An arginine on one helix is the landmark of this site on a TlpA family protein disulfide reductase from Alkalicoccobacillus. Its long side chain offers both a greasy stem and a charged, hydrogen-bonding tip, and beside it lies a largely hydrophobic patch of helical surface. The binder is a 116-residue nanobody. Every structure and outcome here is a computer prediction, and none has been measured.

Target sequence: MSKAPTFTLIHTQTKANWSLDQFAGKAVMLTFWTSWCPDSRVDLSYKQRLFQVMDQTKLHMLMINVTARERIEHIEAFVKDQGYSFPVLQDDGRTVYDAYGCKGVPTTVLLDRDHQIIATYGDQASFQEITTGLAPLIT

Starting nanobody: EVQLVESGGGLVQPGRSLTLSCAASGFTLSTRVAGWYRQAPGKQRELVAAILDVLLFYADSVKGRFTISRDNAKNSIYLQMNSLRPEDTALYYCAAQELPTPTIYWGQGTQVTVSS

This is the structural model for those sequences.
Amino acid sequence: MSKAPTFTLIHTQTKANWSLDQFAGKAVMLTFWTSWCPDSRVDLSYKQRLFQVMDQTKLHMLMINVTARERIEHIEAFVKDQGYSFPVLQDDGRTVYDAYGCKGVPTTVLLDRDHQIIATYGDQASFQEITTGLAPLIT
Amino acid sequence: EVQLVESGGGLVQPGRSLTLSCAASGFTLSTRVAGWYRQAPGKQRELVAAILDVLLFYADSVKGRFTISRDNAKNSIYLQMNSLRPEDTALYYCAAQELPTPTIYWGQGTQVTVSS
């Protein structure tokens, strides 16, 4: 129904620019998070496992670190220490976070293959709610 | 103590079926990501099938032939393997992860050999 705002953000590990448009025609799951947030950490642990078991060609998972809300300047070491293997992008402060209307962290946004926003889940949503909304995108 | 125990492996002819079982003790599988991996000689361990909440995942090589299931009352997962092929020969491992922790618990493995 509503078209996802586009963005270009820096990938934390490679420092390359990643744009939402490079995933045109592909379903995308965005996650907005901060390293200090316990709910973000729990959510990312589920998503790391999802990333490891799912077919990466069916869904592109982009983890957007909300840098304006971070308490540490360099997130790269945290990502390495947690063993996260999914792509982590650095927000331009909170620009993309605000463009998606996020009300906190973690926030999960599901985009279909036309990059329409089909669901948004705040920090009160269970992982079961997220996987239920996700299932039609990857089946 | 956390323990995963696989059973049901064996030697079978091509085209036949086997059911693998994995019983968990020391934790509850219903709240975990659980699945089956396999490792053939000289190859890396690969995912065969997994359960993540309501989602089921299968490797392309087994889709349509293998079915993963979970029985919460028995704290177990199963792998129904139909239409077995020689290339399915491998050591099959049960694995589970209690989220949010990163620790993956592994069973000892059960051998499946498919040969005429």

Residues are numbered sequentially along each chain, with no antibody numbering scheme. At the start, the binder's CDR2 covers the hydrophobic patch with Leu52, Leu55 and Phe57. Its CDR3 rests against target Val42, Ser45 and Tyr46, and its framework Tyr37 hydrogen-bonds to the landmark arginine, Arg49. Each variant makes one substitution in the parent, the best design so far.

## Alanine at 54

The substitution p.Val54Ala gives a worse predicted binder. In the parent, Val54 of CDR2 leans on target Thr131, whereas the alanine variant cannot be placed on the target with confidence. Losing two methyl groups may remove a small but useful contact. Valine stays.

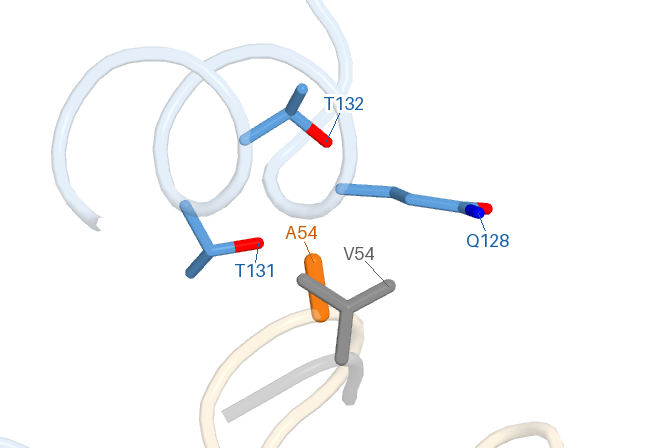
Binder p.Val54Ala near target Gln128, Thr131 and Thr132, with the old side chain in gray, the new one in orange and the target's residues in blue. Here and below, any dashes link polar atoms that lie close in one sampled model; some don't hold up in repeat predictions, and the text doesn't count them.

## Tyrosine at 54

Applied to the same parent, p.Val54Tyr is predicted to be detrimental to binding. The compact contact with target Thr131 gives way to a complex too uncertain to interpret. Since both a smaller and a larger residue lose ground, the position seems to suit something of valine's size.

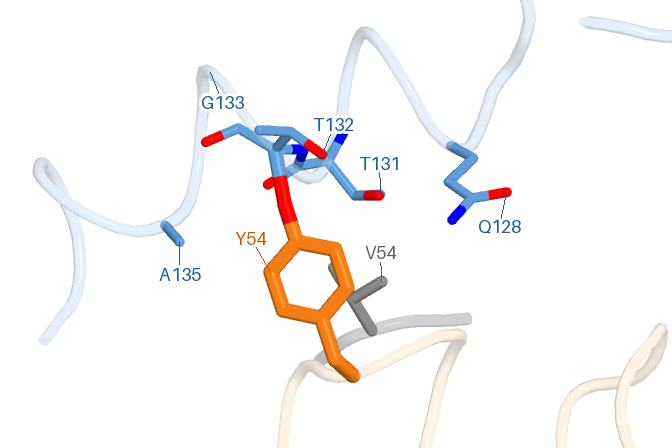
Binder p.Val54Tyr beside target Gln128, Thr131, Thr132 and Ala135.

## Glycine at 102

The p.Pro102Gly variant is modelled to engage the target more strongly than the parent does. Pro102, in CDR3, has no consistent contact with the target, and glycine only grazes target Arg49. The larger changes are nearby. Binder Gln97 gains a hydrogen bond to target Gln52, binder Leu99 settles against Arg49, and binder Pro100 moves from target Val42 to Ser45.

Trading the most constrained backbone for the most flexible one probably lets the loop lie better along the helix. Gly102 is carried forward.

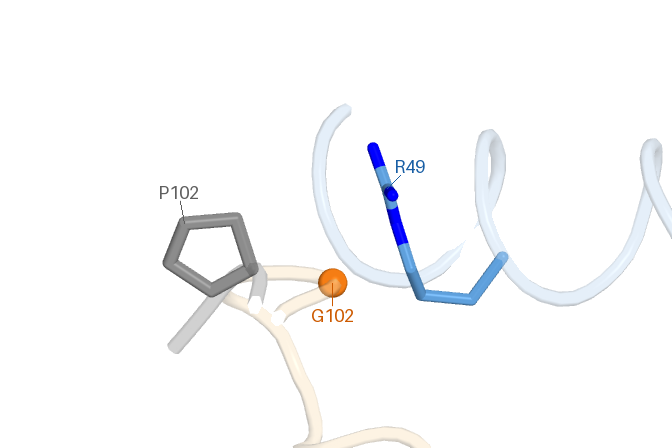
Binder p.Pro102Gly near target Arg49, with the old binder laid onto the new pose.

## Alanine at 102

If the new parent undergoes p.Gly102Ala, its complex is expected to form far less readily. Glycine's faint touch on target Arg49 is little to lose, yet the variant has no dependable binding pose. A single methyl group may be enough to crowd the loop or restrict its backbone angles.

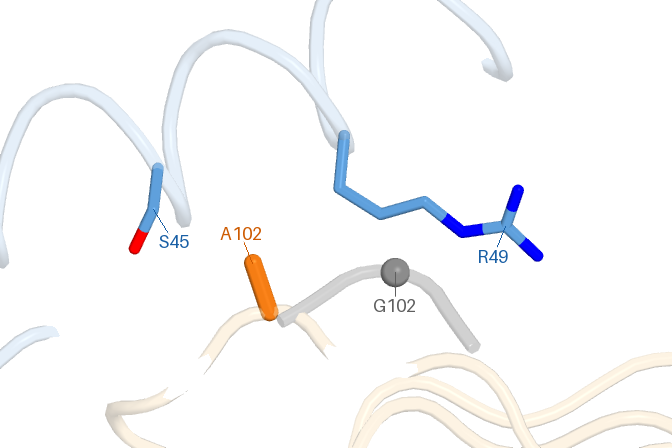
Binder p.Gly102Ala with target Ser45 and Arg49.

## Tyrosine at 101

Predicted binding after p.Thr101Tyr is far worse than that of the parent. Binder Thr101 just brushes target Arg49, and with tyrosine no convincing arrangement of the two proteins emerges. The ring could disturb the shape of CDR3, but the contacts do not reveal the cause.

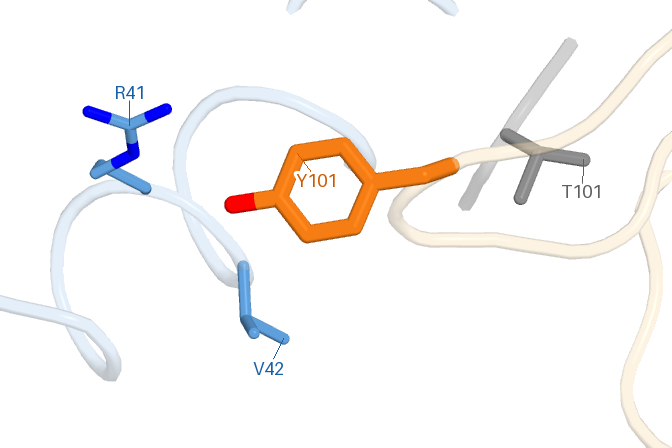
Binder p.Thr101Tyr with target Arg41 and Val42.

## Tryptophan at 102

Evaluated next, p.Gly102Trp badly hurts computed binding. The largest side chain replaces a glycine that skims target Arg49, and the nanobody's placement becomes unreliable. As with alanine, the likely problem is that this turn of the loop works best without a side chain.

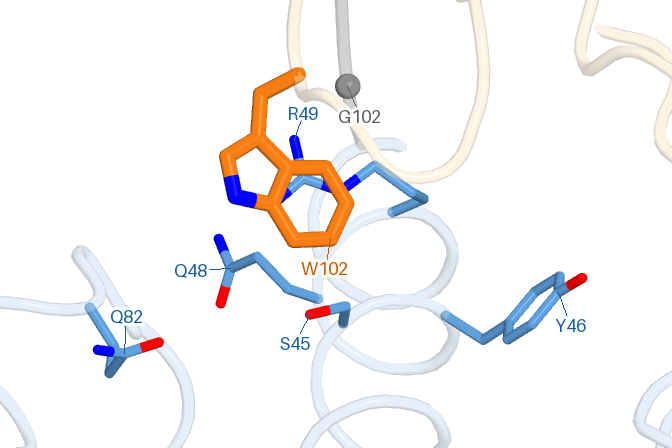
Binder p.Gly102Trp laid onto the parent's pose, with target Ser45, Tyr46, Gln48, Arg49 and Gln82.

## Valine at 101

With p.Thr101Val, the prediction is a worse binder. Valine keeps threonine's branched shape but has a methyl in place of the hydroxyl. It retains the light touch on target Arg49 and adds one on Ser45, while binder Gln97 loses its hydrogen bond to target Gln52. Threonine's small, polar side chain may help position the loop, and it stays.

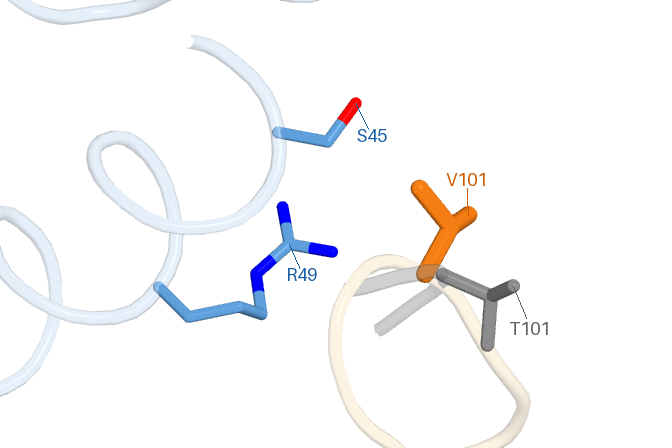
Binder p.Thr101Val beside target Ser45 and Arg49.

## Threonine at 54

Back in CDR2, p.Val54Thr is predicted to be highly detrimental to binding. In this parent, Val54 sits loosely against target Thr131, Thr132 and Ala135, and the threonine variant has no trustworthy pose. The two side chains are nearly the same shape, so valine's nonpolar character appears to matter along with its size. Such light contacts do not explain why the loss is so large.

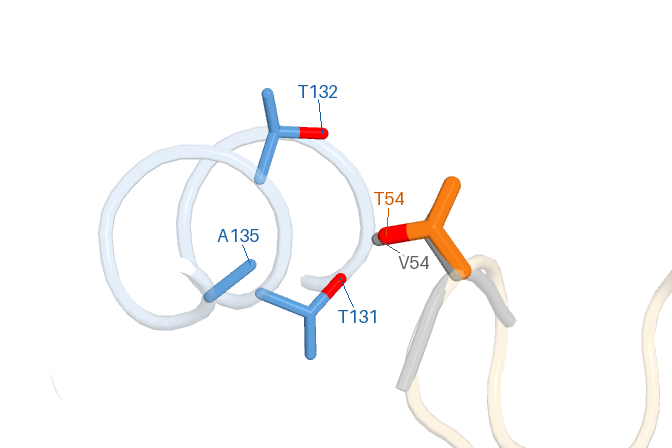
Binder p.Val54Thr with target Thr131, Thr132 and Ala135.

## Tyrosine at 57

The p.Phe57Tyr variant is computed to engage the target far less strongly than the parent does. Binder Phe57 nestles among target Leu50, Val53, Met54 and Ile138, all hydrophobic. Adding one hydroxyl leaves the complex poorly defined. A buried hydroxyl needs room and a hydrogen-bond partner, and this patch may offer neither.

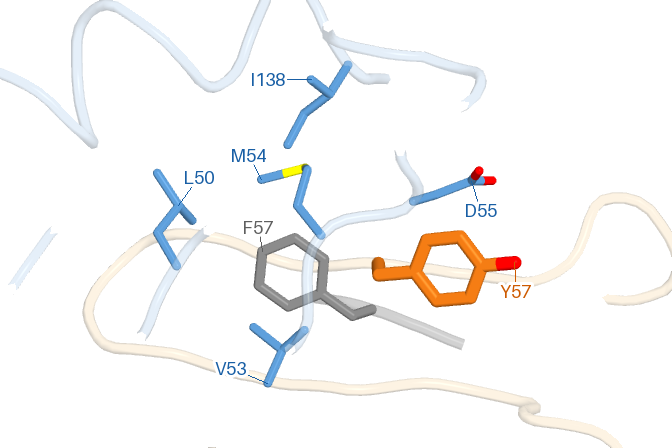
Binder p.Phe57Tyr among target Leu50, Val53, Met54, Asp55 and Ile138.

## Tyrosine at 53

If the binder undergoes p.Asp53Tyr, its complex is predicted to form more readily. The aspartate lies against target Gln128 and Thr131 and hydrogen-bonds to the latter. Tyrosine gives up that bond, keeps the Gln128 contact and reaches target Phe127.

An aromatic ring plausibly extends the hydrophobic footprint of CDR2 while sparing the cost of partly burying a charge. Tyr53 joins Gly102 in the parent.

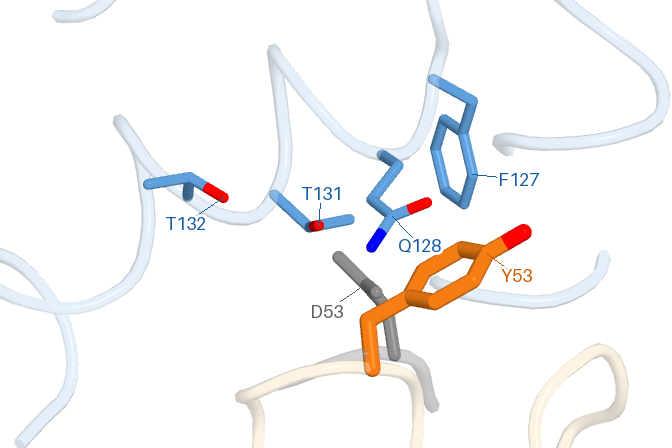
Binder p.Asp53Tyr with target Phe127, Gln128, Thr131 and Thr132.

## Tyrosine at 55

Modelled binding after p.Leu55Tyr is much worse than that of the parent. Binder Leu55 fits against target Thr131, Ala135 and Ile138, which line one face of a helix. No reliable pose is found with tyrosine, whose long, flat, polar-tipped side chain is probably a poor match for that surface.

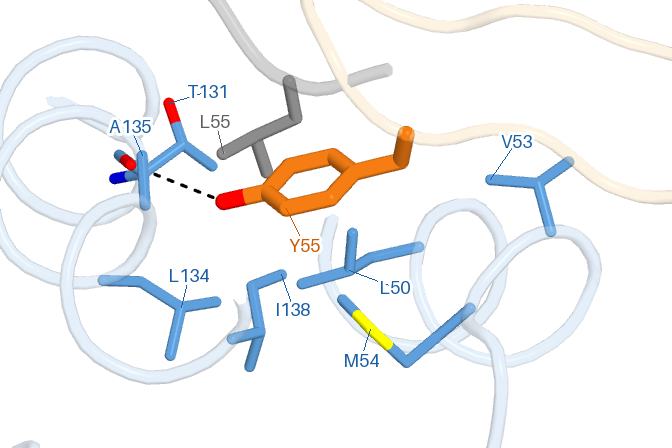
Binder p.Leu55Tyr with target residues including Thr131, Leu134, Ala135 and Ile138.

## Tyrosine at 102

When binding is computed for p.Gly102Tyr, the substitution hurts it severely. Where glycine only grazes target Arg49, tyrosine rests on target Ser45. Arg49 also picks up a contact with binder Val33 and hydrogen bonds from binder Tyr37 and Gln97. Meanwhile Gln97 lets go of target Gln52, and binder Pro100 leaves Ser45.

The new contacts look attractive, but they seem to come with a less favorable arrangement of the loop.

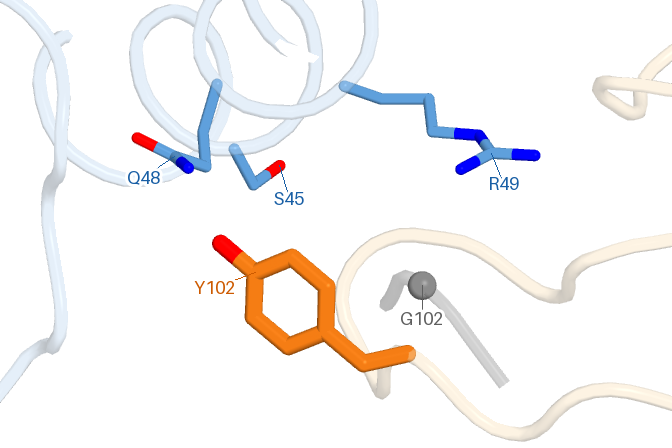
Binder p.Gly102Tyr with target Ser45, Gln48 and Arg49.

## Arginine at 102

The substitution p.Gly102Arg yields a far worse predicted binder. The new side chain lies on target Ser45 and hydrogen-bonds to the backbone of target Gln82, and binder Val33 and Tyr37 again engage target Arg49. However, the contacts that arrived with glycine are gone: binder Gln97, Leu99 and Pro100 part from target Gln52, Arg49 and Ser45, respectively. This supports the idea that glycine's value lies in how it lets its neighbors sit.

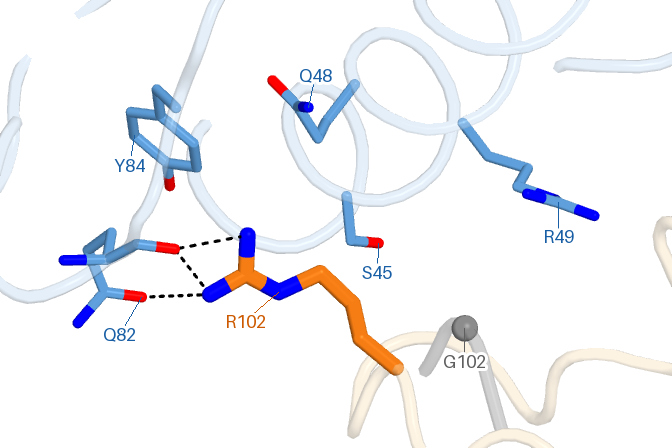
Binder p.Gly102Arg with target Ser45, Gln48, Arg49, Gln82 and Tyr84.

## Tyrosine at 99

Applied to this parent, p.Leu99Tyr is predicted to be very damaging to binding. Tyrosine meets the same target residues as leucine, Tyr46 and Arg49. The losses fall elsewhere, as binder Pro100 comes off target Ser45 and Tyr46 and binder Gln97 loses its bond to target Gln52. Accommodating tyrosine may push the rest of this loop out of place.

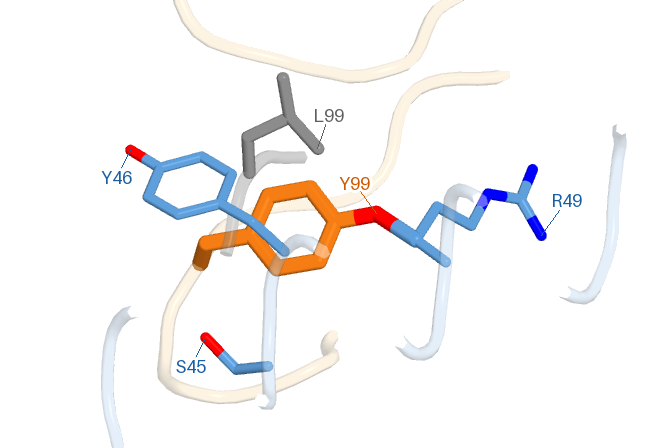
Binder p.Leu99Tyr beside target Ser45, Tyr46 and Arg49.

## Glutamate at 100

The p.Pro100Glu variant is expected to engage the target more strongly than the parent does. Proline presses on target Ser45 and Tyr46, and its backbone hydrogen-bonds to target Arg49. Glutamate only skims these residues and target Val42. Binder Leu99 now takes over the backbone bond to Arg49 and also reaches target Phe127.

Removing proline may free Leu99 to sit better. A negative charge near Arg49 could help too, although no salt bridge appears. The bond from binder Gln97 to target Gln52 is lost here as well, so it is evidently dispensable. Glu100 is carried forward.

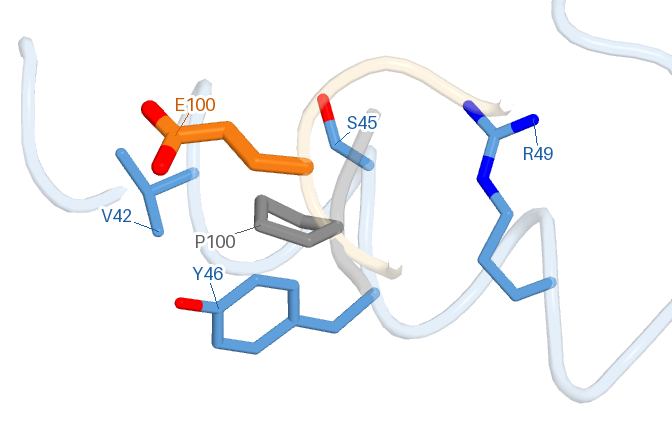
Binder p.Pro100Glu with target Val42, Ser45, Tyr46 and Arg49.

## Methionine at 99

If this parent undergoes p.Leu99Met, the complex is predicted to form about as readily. Methionine preserves leucine's contacts with target Tyr46, Arg49 and Phe127, along with the backbone bond to Arg49. Binder Glu100 settles closer to Tyr46, to no clear benefit. One flexible hydrophobic side chain seems to stand in for another, and the parent keeps leucine.

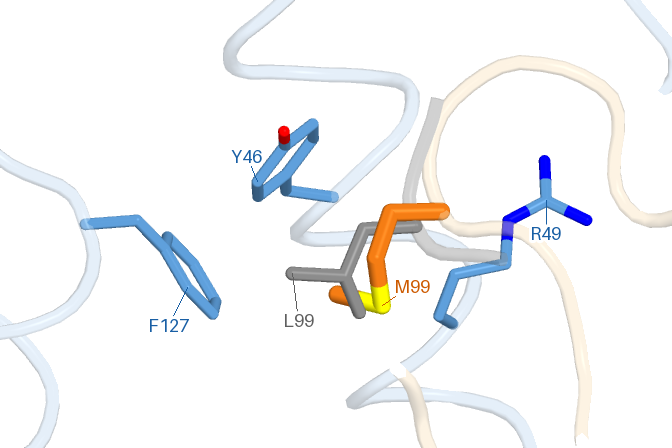
Binder p.Leu99Met among target Tyr46, Arg49 and Phe127.

## Phenylalanine at 99

Computed binding after p.Leu99Phe is on par with that of the parent. The ring also contacts target Tyr46, Arg49 and Phe127, and the backbone bond holds. Binder Val33, Val54 and Phe57 gain contacts with target Arg49, Thr131 and Ile138, respectively, without a net improvement, so leucine stays.

It is tempting to blame tyrosine's earlier result at this position on its hydroxyl. That variant still had Pro100, however, so the surrounding loop could also account for the difference.

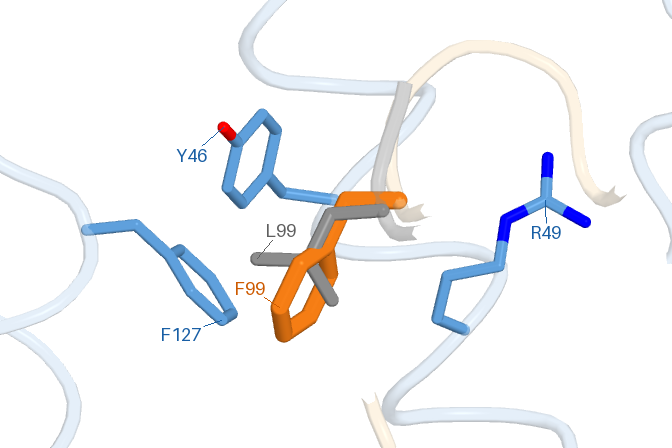
Binder p.Leu99Phe among target Tyr46, Arg49 and Phe127.

## The resulting design

The best design carries p.Asp53Tyr, p.Pro100Glu and p.Pro102Gly. It is predicted to bind far better than the starting nanobody, and its interface is modelled with confidence.

Final sequence: EVQLVESGGGLVQPGRSLTLSCAASGFTLSTRVAGWYRQAPGKQRELVAAILYVLLFYADSVKGRFTISRDNAKNSIYLQMNSLRPEDTALYYCAAQELETGTIYWGQGTQVTVSS

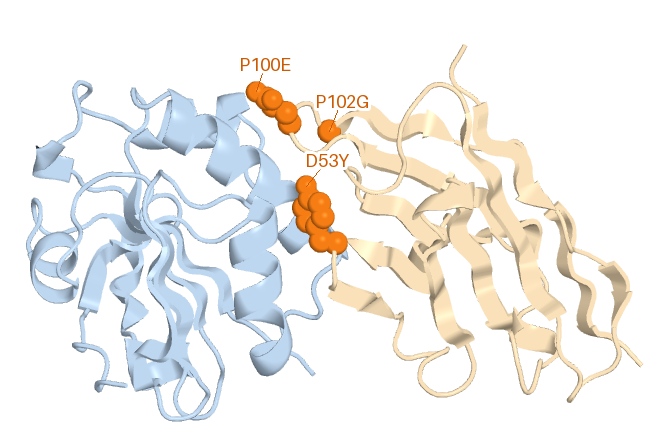
The whole final complex, with the target in pale blue, the binder in pale orange and the side chains that differ from the start as orange spheres.

## What this target wants

The predictions favor a closely fitted, hydrophobic CDR2. Binder Leu52 covers target Leu50 and Phe127, binder Leu55 follows target Thr131, Ala135 and Ile138, and binder Phe57 sits on target Leu50, Val53 and Met54. Binder Leu47 and Ala50 add support at target Val53. At binder position 53, tyrosine is preferred to aspartate, and in the final model it meets target Phe127, Gln128 and Thr131. Position 54 does best with compact, nonpolar valine.

In CDR3, the predictions favor a hydrophobic residue at 99, whether leucine, methionine or phenylalanine, lying against target Tyr46, Arg49 and Phe127 with its backbone bonded to Arg49. Around it they favor glutamate over proline at 100, threonine at 101 and glycine at 102. These residues hardly touch the target and probably act through the shape of the loop.

The changes to avoid are tyrosine at binder positions 55 and 57, and probably at 99, a smaller, larger or more polar residue at 54, and a side chain at 102, even one that makes new contacts.